# An antibody Fv against a bacterial DUF1878 protein

The target was a bacterial protein of the DUF1878 family. The site on it comprised a glutamate-rich helix, the loop following that helix, and a neighbouring, largely helical surface with several aromatic side chains.

Target sequence: MGLEQEIKKLKYHQKLMLTMFLNDDPEKFAFYHQIINFDLDEQAEKSILNIISLFNKRLSKNDNFNFEKDYFNSIGLKVIYDYNLNPTIEEYESYLEEIGIPMNSKYLLMAINKQNESDDACQYLLEQYNKK

Starting Fv: VH: QVQLVQSGAEVKKPGASVKVSCKASGYTFTKYQIEWVRQAPRQGLEWMGEIFPKQGIIRLNQKFKDRVTMTRDTSTSTVYMELSSLRSEDTAVYYCARGDPRTGDVYWGQGTLVTVSS VL: DIVMTQTPLSLSVTPGQPASISCRSSQSGNPWLADLYFYWYLHKPGQPPQLLIYEASKRASGVPDRFSGSGSGTDFTLKISRVEAEDVGVYYCMQMFQAPHTFGGGTKVEIK

Computed backbone of the complex, before any changes:
Amino acid sequence: MGLEQEIKKLKYHQKLMLTMFLNDDPEKFAFYHQIINFDLDEQAEKSILNIISLFNKRLSKNDNFNFEKDYFNSIGLKVIYDYNLNPTIEEYESYLEEIGIPMNSKYLLMAINKQNESDDACQYLLEQYNKK
Amino acid sequence: QVQLVQSGAEVKKPGASVKVSCKASGYTFTKYQIEWVRQAPRQGLEWMGEIFPKQGIIRLNQKFKDRVTMTRDTSTSTVYMELSSLRSEDTAVYYCARGDPRTGDVYWGQGTLVTVSS
Amino acid sequence: DIVMTQTPLSLSVTPGQPASISCRSSQSGNPWLADLYFYWYLHKPGQPPQLLIYEASKRASGVPDRFSGSGSGTDFTLKISRVEAEDVGVYYCMQMFQAPHTFGGGTKVEIK
């Protein structure tokens, strides 16, 4: 059995496991469901969440970006660390484009916000989408 | 003024290859993925795959995986879909399309008829 | 693969009368995400497909308000409150929730 066939089998088993663990609150794992359905890996997940963390720190005027600087340097993503500049959807979308996230940028924020039972950066950016 | 302009109709013999181009204008080419969809005569619409132009990442319908290649040229804002080992059932109109995640709008190319006949 | 089953396969409508098209997905996954990636298209002869509804229920730009989408999860409906001559064509549902993205088999709408 070839590697391609083994990968197909694993993806099918994964889909079955998601179905088995589905509960009455489908939004509880909305972000993880998108990660799985768009075939994203662990680095993509971490990058997305660290972008949101960066935005949360900027919005709360937290000037300690040591973790974010180490992480974004390690993946070669140049980001804005100036907490006097509020995040925009243009900035957010440029980061997703640079790291190659093949998903609807607005729906990704919606999923993260739902899974976290609210997220200030996600809500801030979603307001910008809704004005457009 | 988003516009997708496809290459012209083609007639091919079984076993040949065809390469359809889709030139984008009116927006930042690398920002949006391009979908490829076809319709054979008297058949429904069928998704072939998609390309993410910045990195060149493709996702293909496994039905076509061994026969289809998608590429792009960012300097000309053009995507290409190449289908090899053509069969008579590949006779179809081939479309490229681009969605807009902010508005839900979809912009379609005019379609390219590919006829495969002996 | 997610199979999208449309009913009816064809529909002959007197002008000004309503029409209703159903689409059922073979997947019973996360209905919130399925709704976000659910679409209705109209394909008229000689033209590219035209988006009518996105996110299961939102009308695309320029689409008349006589078109409405409803449903959630696995069962979706497109309604045309008053069919007009320009509404003739083949209607498709589509999911982009999971690759391969798939269309329904189509519903041909014509005027009787």
């Amino acid at each position: 059995m070839g590697l391609e066939q083994e990968i197909k089998k694993l993806k099918y088993h994964q889909k079955l496991m998601l179905t088995m663990f589905l509960n009455d609150d489908p939004e509880k794992f909305a972000f993880y469901h998108q990660i799985i359905n768009f075939d994203l890996d662990e680095q993509a997940e971490k990058s997305i969440l660290n972008i949101i963390s960066l935005f949360n720190k900027r919005l709360s005027k937290n000037d300690n970006f040591n973790f974010e600087k180490d992480y974004f340097n390690s993946i070669g993503l140049k980001v804005i660390y100036d907490y006097n500049l509020n995040p925009t959807i243009e900035e957010y979308e440029s980061y997703l484009e640079e790291i190659g996230i093949p998903m609807n940028s607005k729906y990704l924020l919606m999923a993260i916000n739902k899974q976290n039972e609210s997220d200030d950066a996600c809500q801030y950016l979603l307001e910008q989408y809704n004005k457009k | 003024q988003v516009q997708l302009v496809q290459s012209g109709a083609e007639v091919k013999k079984p076993g040949a290859s065809v390469k359809v181009s889709c030139k984008a204008s009116g927006y930042t080419f690398t920002k949006y993925q391009i979908e490829w969809v076809r319709q054979a005569p008297r058949q429904g619409l069928e998704w072939m795959g998609e390309i993410f132009p910045k990195q060149g990442i493709i996702r293909l319908n496994q039905k076509f995986k061994d026969r289809v290649t998608m590429t792009r040229d960012t300097s000309t804002s053009t995507v290409y879909m190449e289908l090899s080992s053509l069969r008579s059932e590949d006779t179809a109109v081939y479309y490229c399309a681009r969605g807009d995640p902010r508005t839900g709008d979809v912009y379609w190319g005019q379609g390219t008829l590919v006829t495969v006949s002996s | 693969d997610i199979v999208m089953t449309q009913t009816p396969l064809s529909l002959s409508v007197t002008p000004g009368q309503p029409a209703s098209i159903s689409c059922r997905s073979s997947q019973s996954g996360n209905p919130w995400l399925a709704d976000l990636y659910f679409y209705w298209y109209l394909h008229k002869p000689g033209q590219p497909p035209q988006l009518l509804i996105y996110e299961a229920s939102k009308r695309a730009s320029g689409v008349p308000d006589r078109f409405s989408g409803s449903g959630s999860g696995t069962d979706f409906t497109l309604k045309i409150s008053r069919v007009e001559a320009e509404d003739v064509g083949v209607y498709y549902c589509m999911q982009m929730f999971q690759a391969p993205h798939t269309f329904g088999g189509g519903t041909k709408v014509e005027i009787k």

All structures and binding effects described here were predicted by computation; none was measured. Numbering runs sequentially along each chain. Binder residues carry the label VH or VL, and unlabelled residues belong to the target. Each step was compared with the baseline, meaning the best design up to that point.

## The Pro102 loop and Asn37

Step 1. Applied to the starting binder, VH F52W was predicted to be beneficial for binding. In CDR-H2, VH Phe52 had rested against Pro102, whereas tryptophan covered both Pro102 and Met103. The larger ring probably buried more nonpolar surface, outweighing the loss of contact between VH Pro101 and Asn104 and of a hydrogen bond from VL Asn30 to His33. This variant became the baseline.

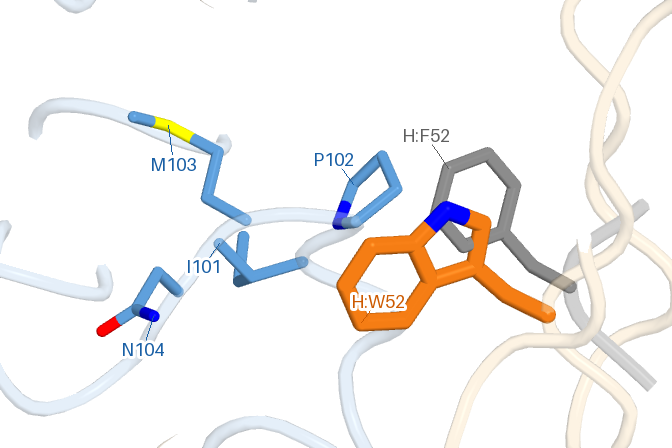
VH F52W beside Pro102 and Met103, with the old side chain in gray, the new one in orange and target residues in blue. Throughout, dashed lines are the polar contacts of just the one model drawn; the text counts only contacts that most of the models share.

Step 2. In this binder, VL Q98S reduced predicted binding and was set aside. VL Gln98, in CDR-L3, had only grazed Asn37, and serine made no lasting contact with the target. Shorter reach may have mattered, although so faint a contact explained little.

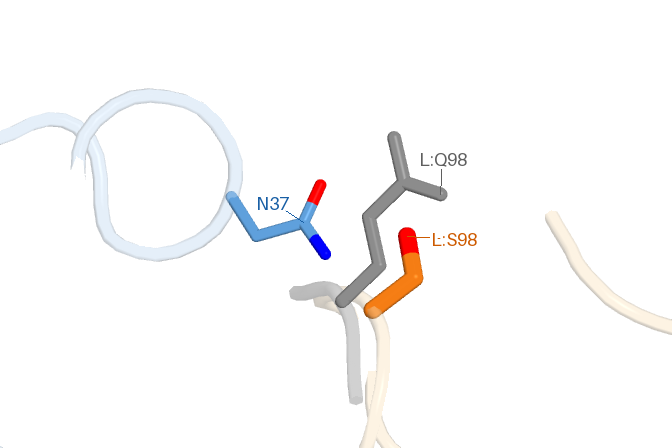
VL Q98S beside Asn37 of the target.

## The acidic helix and its end

Step 3. What VH K31R produced was tighter predicted binding. In the baseline, VH Lys31 of CDR-H1 had merely brushed Glu97. Arginine formed salt bridges with Glu90 and Glu97 and lay along Glu93, Ser94 and Glu97. Next door, VH Tyr32 gained packing and a hydrogen bond with Glu93, and the bond from VL Asn30 to His33 returned. Since lysine is also positive, the gain probably came from arginine's broad guanidinium group, which can engage several carboxylates at once. The mutation was carried forward.

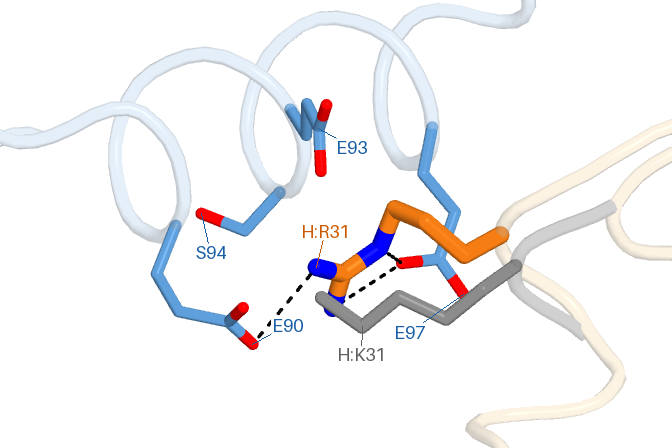
VH K31R facing Glu90, Glu93, Ser94 and Glu97.

Step 4. Computed affinity following VH Q55K turned out lower, so the baseline stood. VH Gln55, in CDR-H2, had hydrogen-bonded to the backbone of Glu98; lysine leaned on Gly100 instead. VH Arg31 also lost Ser94, and VH Tyr32 let go of Glu93, suggesting that part of the cost arose in the neighbouring loop.

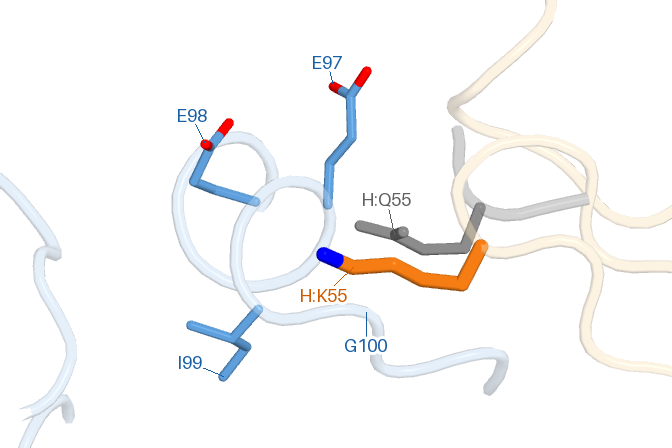
VH Q55K near Glu97, Glu98, Ile99 and Gly100.

## The Tyr107 surface and CDR-H2

Step 5. For the variant combining VH W52L, VL Y37L and VL E55W, the interface was predicted to bind far worse, and none was kept. VH Trp52 had covered Pro102 and Met103. VL Tyr37 had hydrogen-bonded to Gln34 and nestled against Phe38 and Tyr107, while VL Glu55 had hydrogen-bonded to Tyr107. The variant could not be placed reliably on the target. Losing aromatic surface and hydrogen-bonding groups was a plausible cause, but no single mutation could be blamed.

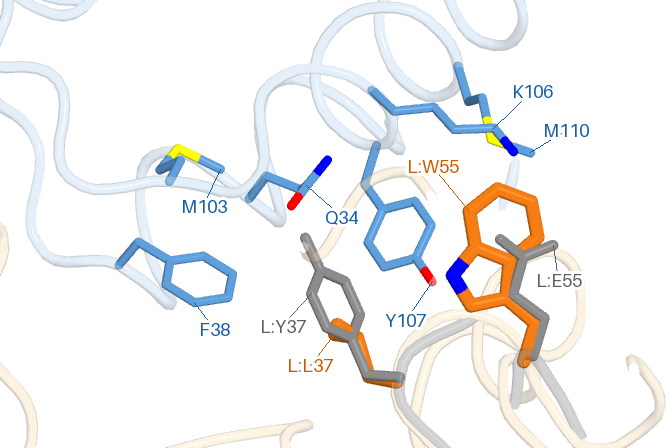
VL Y37L and VL E55W near Gln34, Phe38 and Tyr107, with the variant overlaid on the baseline pose.

Step 6. With VH K54N, the design was expected to be a far poorer binder than the baseline, which was retained. VH Lys54 had lain against Glu97 and formed a salt bridge with Glu98. Asparagine still touched Glu97 and hydrogen-bonded to its backbone, but the bridge was gone. VH Arg31 also lost its packing along the helix, despite gaining a salt bridge with Glu93. A neutral hydrogen bond seemed a poor substitute for positive charge here.

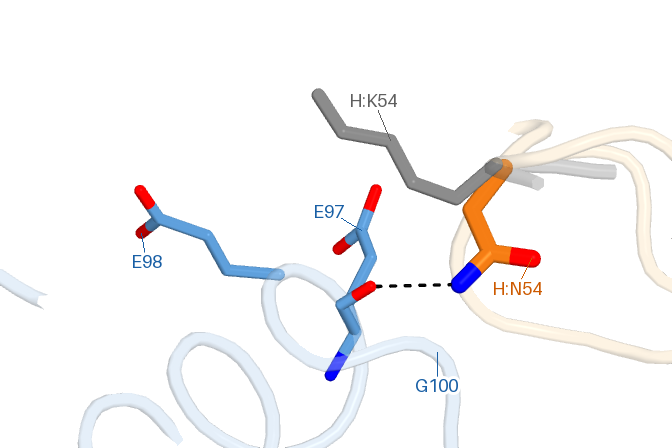
VH K54N beside Glu97, Glu98 and Gly100.

## The His33 helix and the surrounding CDRs

Step 7. Applied together, VH P101L, VL L33K and VL E55K were predicted to be highly detrimental to binding and were dropped. VH Pro101, in CDR-H3, had made only glancing contacts, including Asn104 and Lys106. VL Leu33 had sat against Ala30, His33 and Gln34, and VL Glu55 against Tyr107. No dependable pose emerged. Possibly one lysine put charge into a snug packing site while the other was repelled by Lys106, but the effects were not separated.

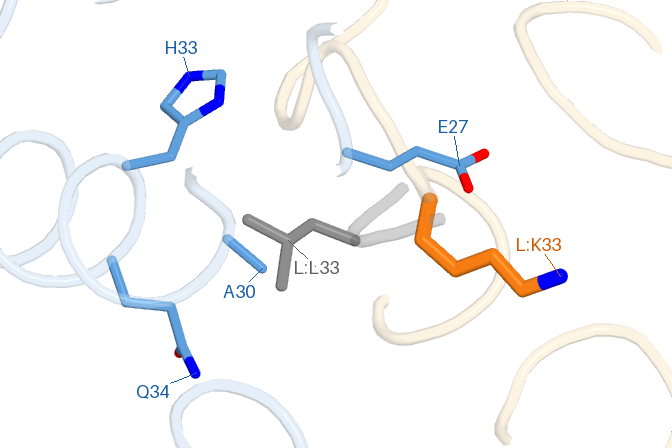
VL L33K near Ala30, His33 and Gln34, with the variant overlaid on the baseline pose.

Step 8. In this binder, VH W52D, VL G29L and VL F97Q sharply reduced predicted binding, leaving the baseline unchanged. VL Gly29 had skimmed Pro26 and His33, while VL Phe97 had pressed on His33 and bonded to Asn37 through its own backbone. The new contacts could not be modelled with confidence. Exchanging two aromatic residues for polar ones may have been costly, especially with aspartate facing nonpolar Pro102 and Met103, though each mutation's share remained unknown.

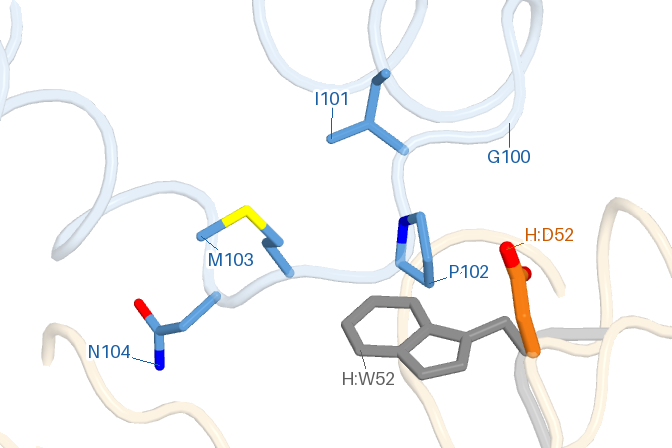
VH W52D near Pro102 and Met103, with the variant overlaid on the baseline pose.

## CDR-H1 along the glutamates

Step 9. VH R31H produced much weaker predicted binding, and arginine stayed. Histidine touched only Glu97 and formed neither of arginine's salt bridges. The hydrogen bonds from VH Thr30 to Glu97 and from VH Tyr32 to Glu93 also disappeared. Being shorter and mostly uncharged at neutral pH, histidine presumably could not span the glutamates.

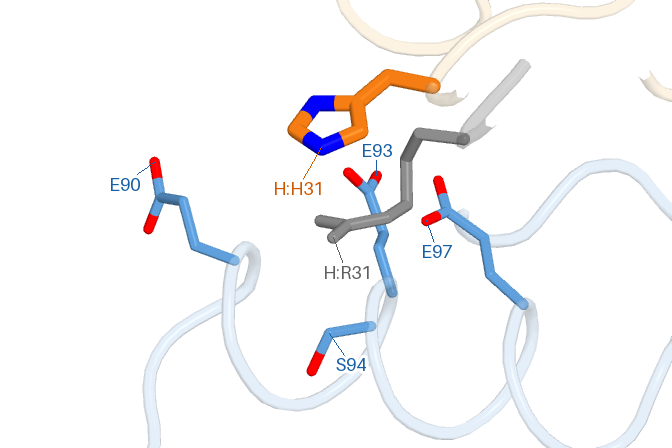
VH R31H facing Glu90, Glu93, Ser94 and Glu97.

Step 10. Modelled affinity following VH R31T, VH K54H and VL L36I turned out far lower, and all were discarded. The VH mutations removed side chains that had formed salt bridges with Glu90, Glu97 and Glu98, while VL Leu36 had fitted against Tyr107 and Met110. The variant's position on the target was uncertain. Lost positive charge was a likely cause, consistent with steps 6 and 9, but the isoleucine's effect could not be judged.

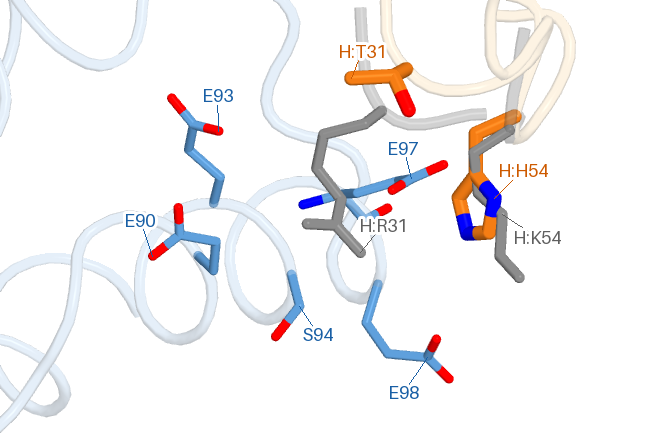
VH R31T and VH K54H along Glu90, Glu93, Glu97 and Glu98.

## CDR-H2 across the target loop

Step 11. For the VH R59T variant, the interface was computed to bind far worse, so the baseline held. VH Arg59 had lain against Phe38 and Pro102 and hydrogen-bonded to both backbones. With threonine, the Fv adopted a different pose, in which the new residue hydrogen-bonded to Lys114. The long arginine may have set the binder's orientation by linking two segments of the target.

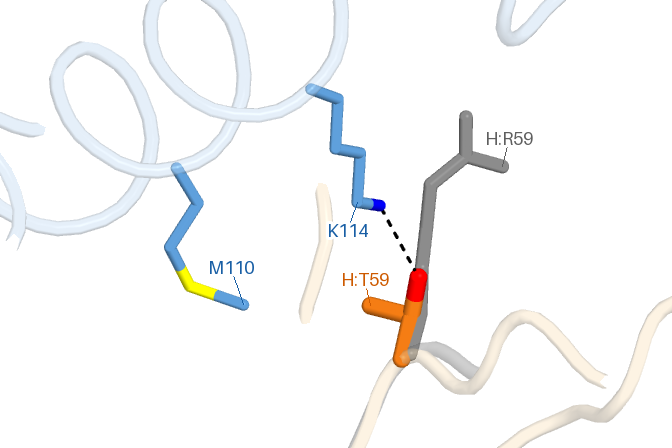
VH R59T near Met110 and Lys114, with the baseline binder overlaid on the variant's pose.

Step 12. VH W52Y was expected to make a much poorer binder than the baseline and was not kept. Tyrosine retained Pro102 but missed Met103, as phenylalanine had. VH Gln55 gained contacts with Gly100 and the Glu97 backbone, but VH Arg31 and VH Tyr32 loosened their hold on the acidic helix. The position apparently needed the breadth of tryptophan's double ring.

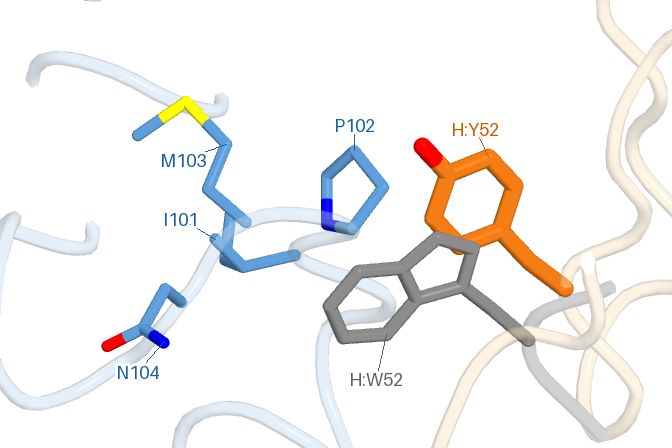
VH W52Y beside Pro102 and Met103.

## The edges at Glu98 and His33

Step 13. Applied to the baseline, VH Q55R was predicted to be detrimental to binding and was dropped. Arginine preserved glutamine's hydrogen bond to the Glu98 backbone and added contact with Ile99. As in step 4, however, VH Arg31 lost Ser94 and VH Tyr32 lost Glu93. The disturbance of CDR-H1 seemed to outweigh the local gain.

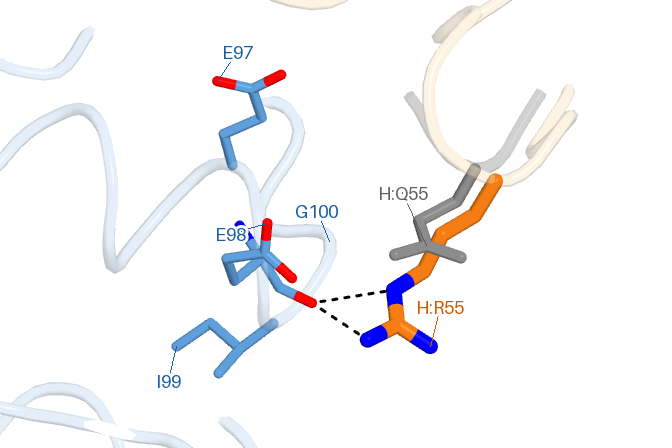
VH Q55R near Glu98, Ile99 and Gly100.

Step 14. Together, VH Q55K, VL G29P and VL D35S boosted predicted binding, giving a new baseline. This time VH Lys55 kept the bond to the Glu98 backbone while reaching Gly100, and the CDR-H1 contacts survived. In CDR-L1, VL Pro29 settled against His33, which glycine had scarcely reached. Neither VL Asp35 nor its replacement held a steady target contact. VL Asn30 traded its hydrogen bonds with Pro26 and His33 for contact with Glu27, and the backbone of VL Trp32 bonded to Glu27.

Because VH Q55K alone had been unfavourable, the gain probably depended on one or both VL mutations, or on the combination. Proline may have stiffened the loop, but it was never tested alone.

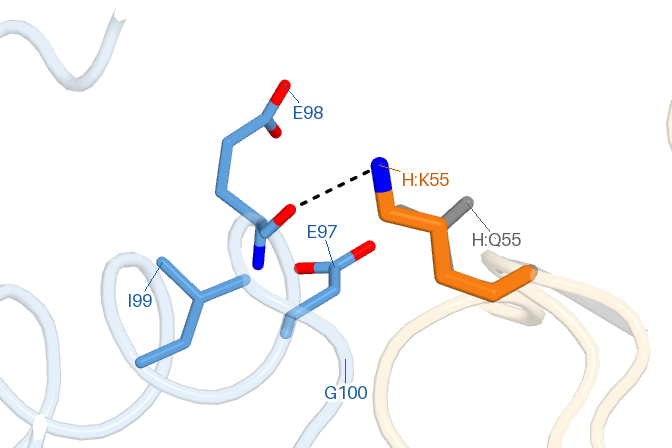
VH Q55K beside Glu97, Glu98, Ile99 and Gly100.

Step 15. What VH K54H produced was far weaker predicted binding, and lysine stayed. Histidine touched Glu97 and Glu98 and hydrogen-bonded to the Glu97 backbone, but lacked lysine's salt bridge with Glu98. VH Arg31 also lost its bridge to Glu90, and VH Tyr32 released Glu93. Like asparagine, histidine apparently could not make up for the missing charge.

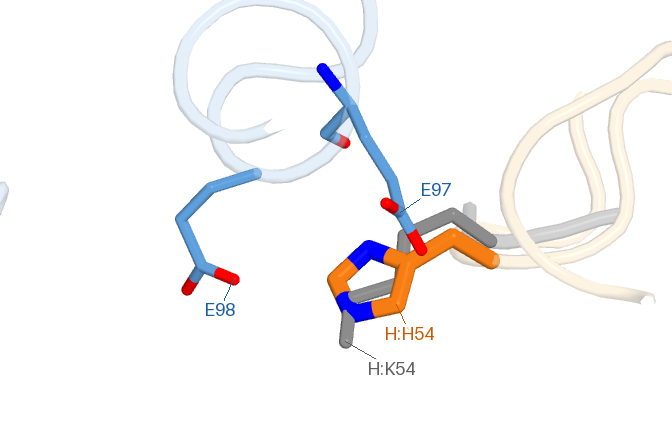
VH K54H beside Glu97 and Glu98.

## The interface as a whole

The best design came from step 14 and carried VH K31R, VH F52W, VH Q55K, VL G29P and VL D35S. It was predicted to bind far better than the start, with a confidently modelled interface.

Final Fv: VH: QVQLVQSGAEVKKPGASVKVSCKASGYTFTRYQIEWVRQAPRQGLEWMGEIWPKKGIIRLNQKFKDRVTMTRDTSTSTVYMELSSLRSEDTAVYYCARGDPRTGDVYWGQGTLVTVSS VL: DIVMTQTPLSLSVTPGQPASISCRSSQSPNPWLASLYFYWYLHKPGQPPQLLIYEASKRASGVPDRFSGSGSGTDFTLKISRVEAEDVGVYYCMQMFQAPHTFGGGTKVEIK

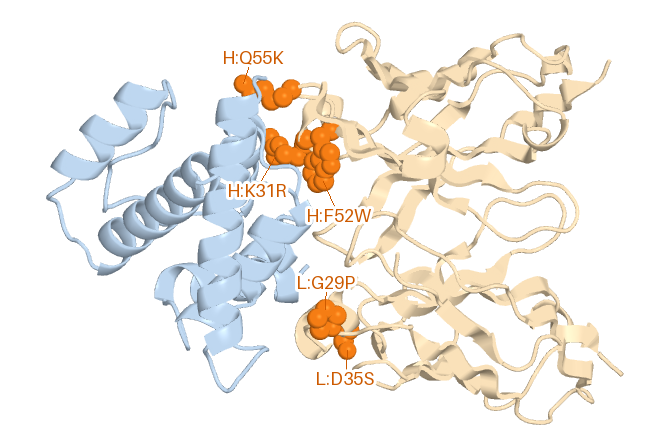
The final complex, with the target in pale blue, the binder in pale orange and side chains that differ from the start as orange spheres.

Along the acidic helix, the predictions favoured long, positive side chains: VH Arg31 facing Glu90, Glu93 and Glu97, and VH Lys54 facing Glu98. At the adjoining loop, they favoured the broad ring of VH Trp52 over Pro102 and Met103, with VH Arg59 reaching to Phe38. VH Arg102 formed further salt bridges with Glu90 and Glu93, and VL Trp32 lay between Ala30 and Met110, although neither was varied.

The other main VL contacts were nonpolar or aromatic, from VL Leu33, VL Leu36, VL Tyr37 and VL Phe97, while VL Glu55 paired with Lys106 and Tyr107. These were mutated only in groups, so their individual requirements remained less certain. VH Lys55 was favoured only in the company of VL Pro29 and VL Ser35.

The predictions argued against shorter, neutral residues at VH positions 31, 54 and 59, smaller side chains at VH position 52, serine at VL position 98, and local gains that loosened CDR-H1 from the acidic helix.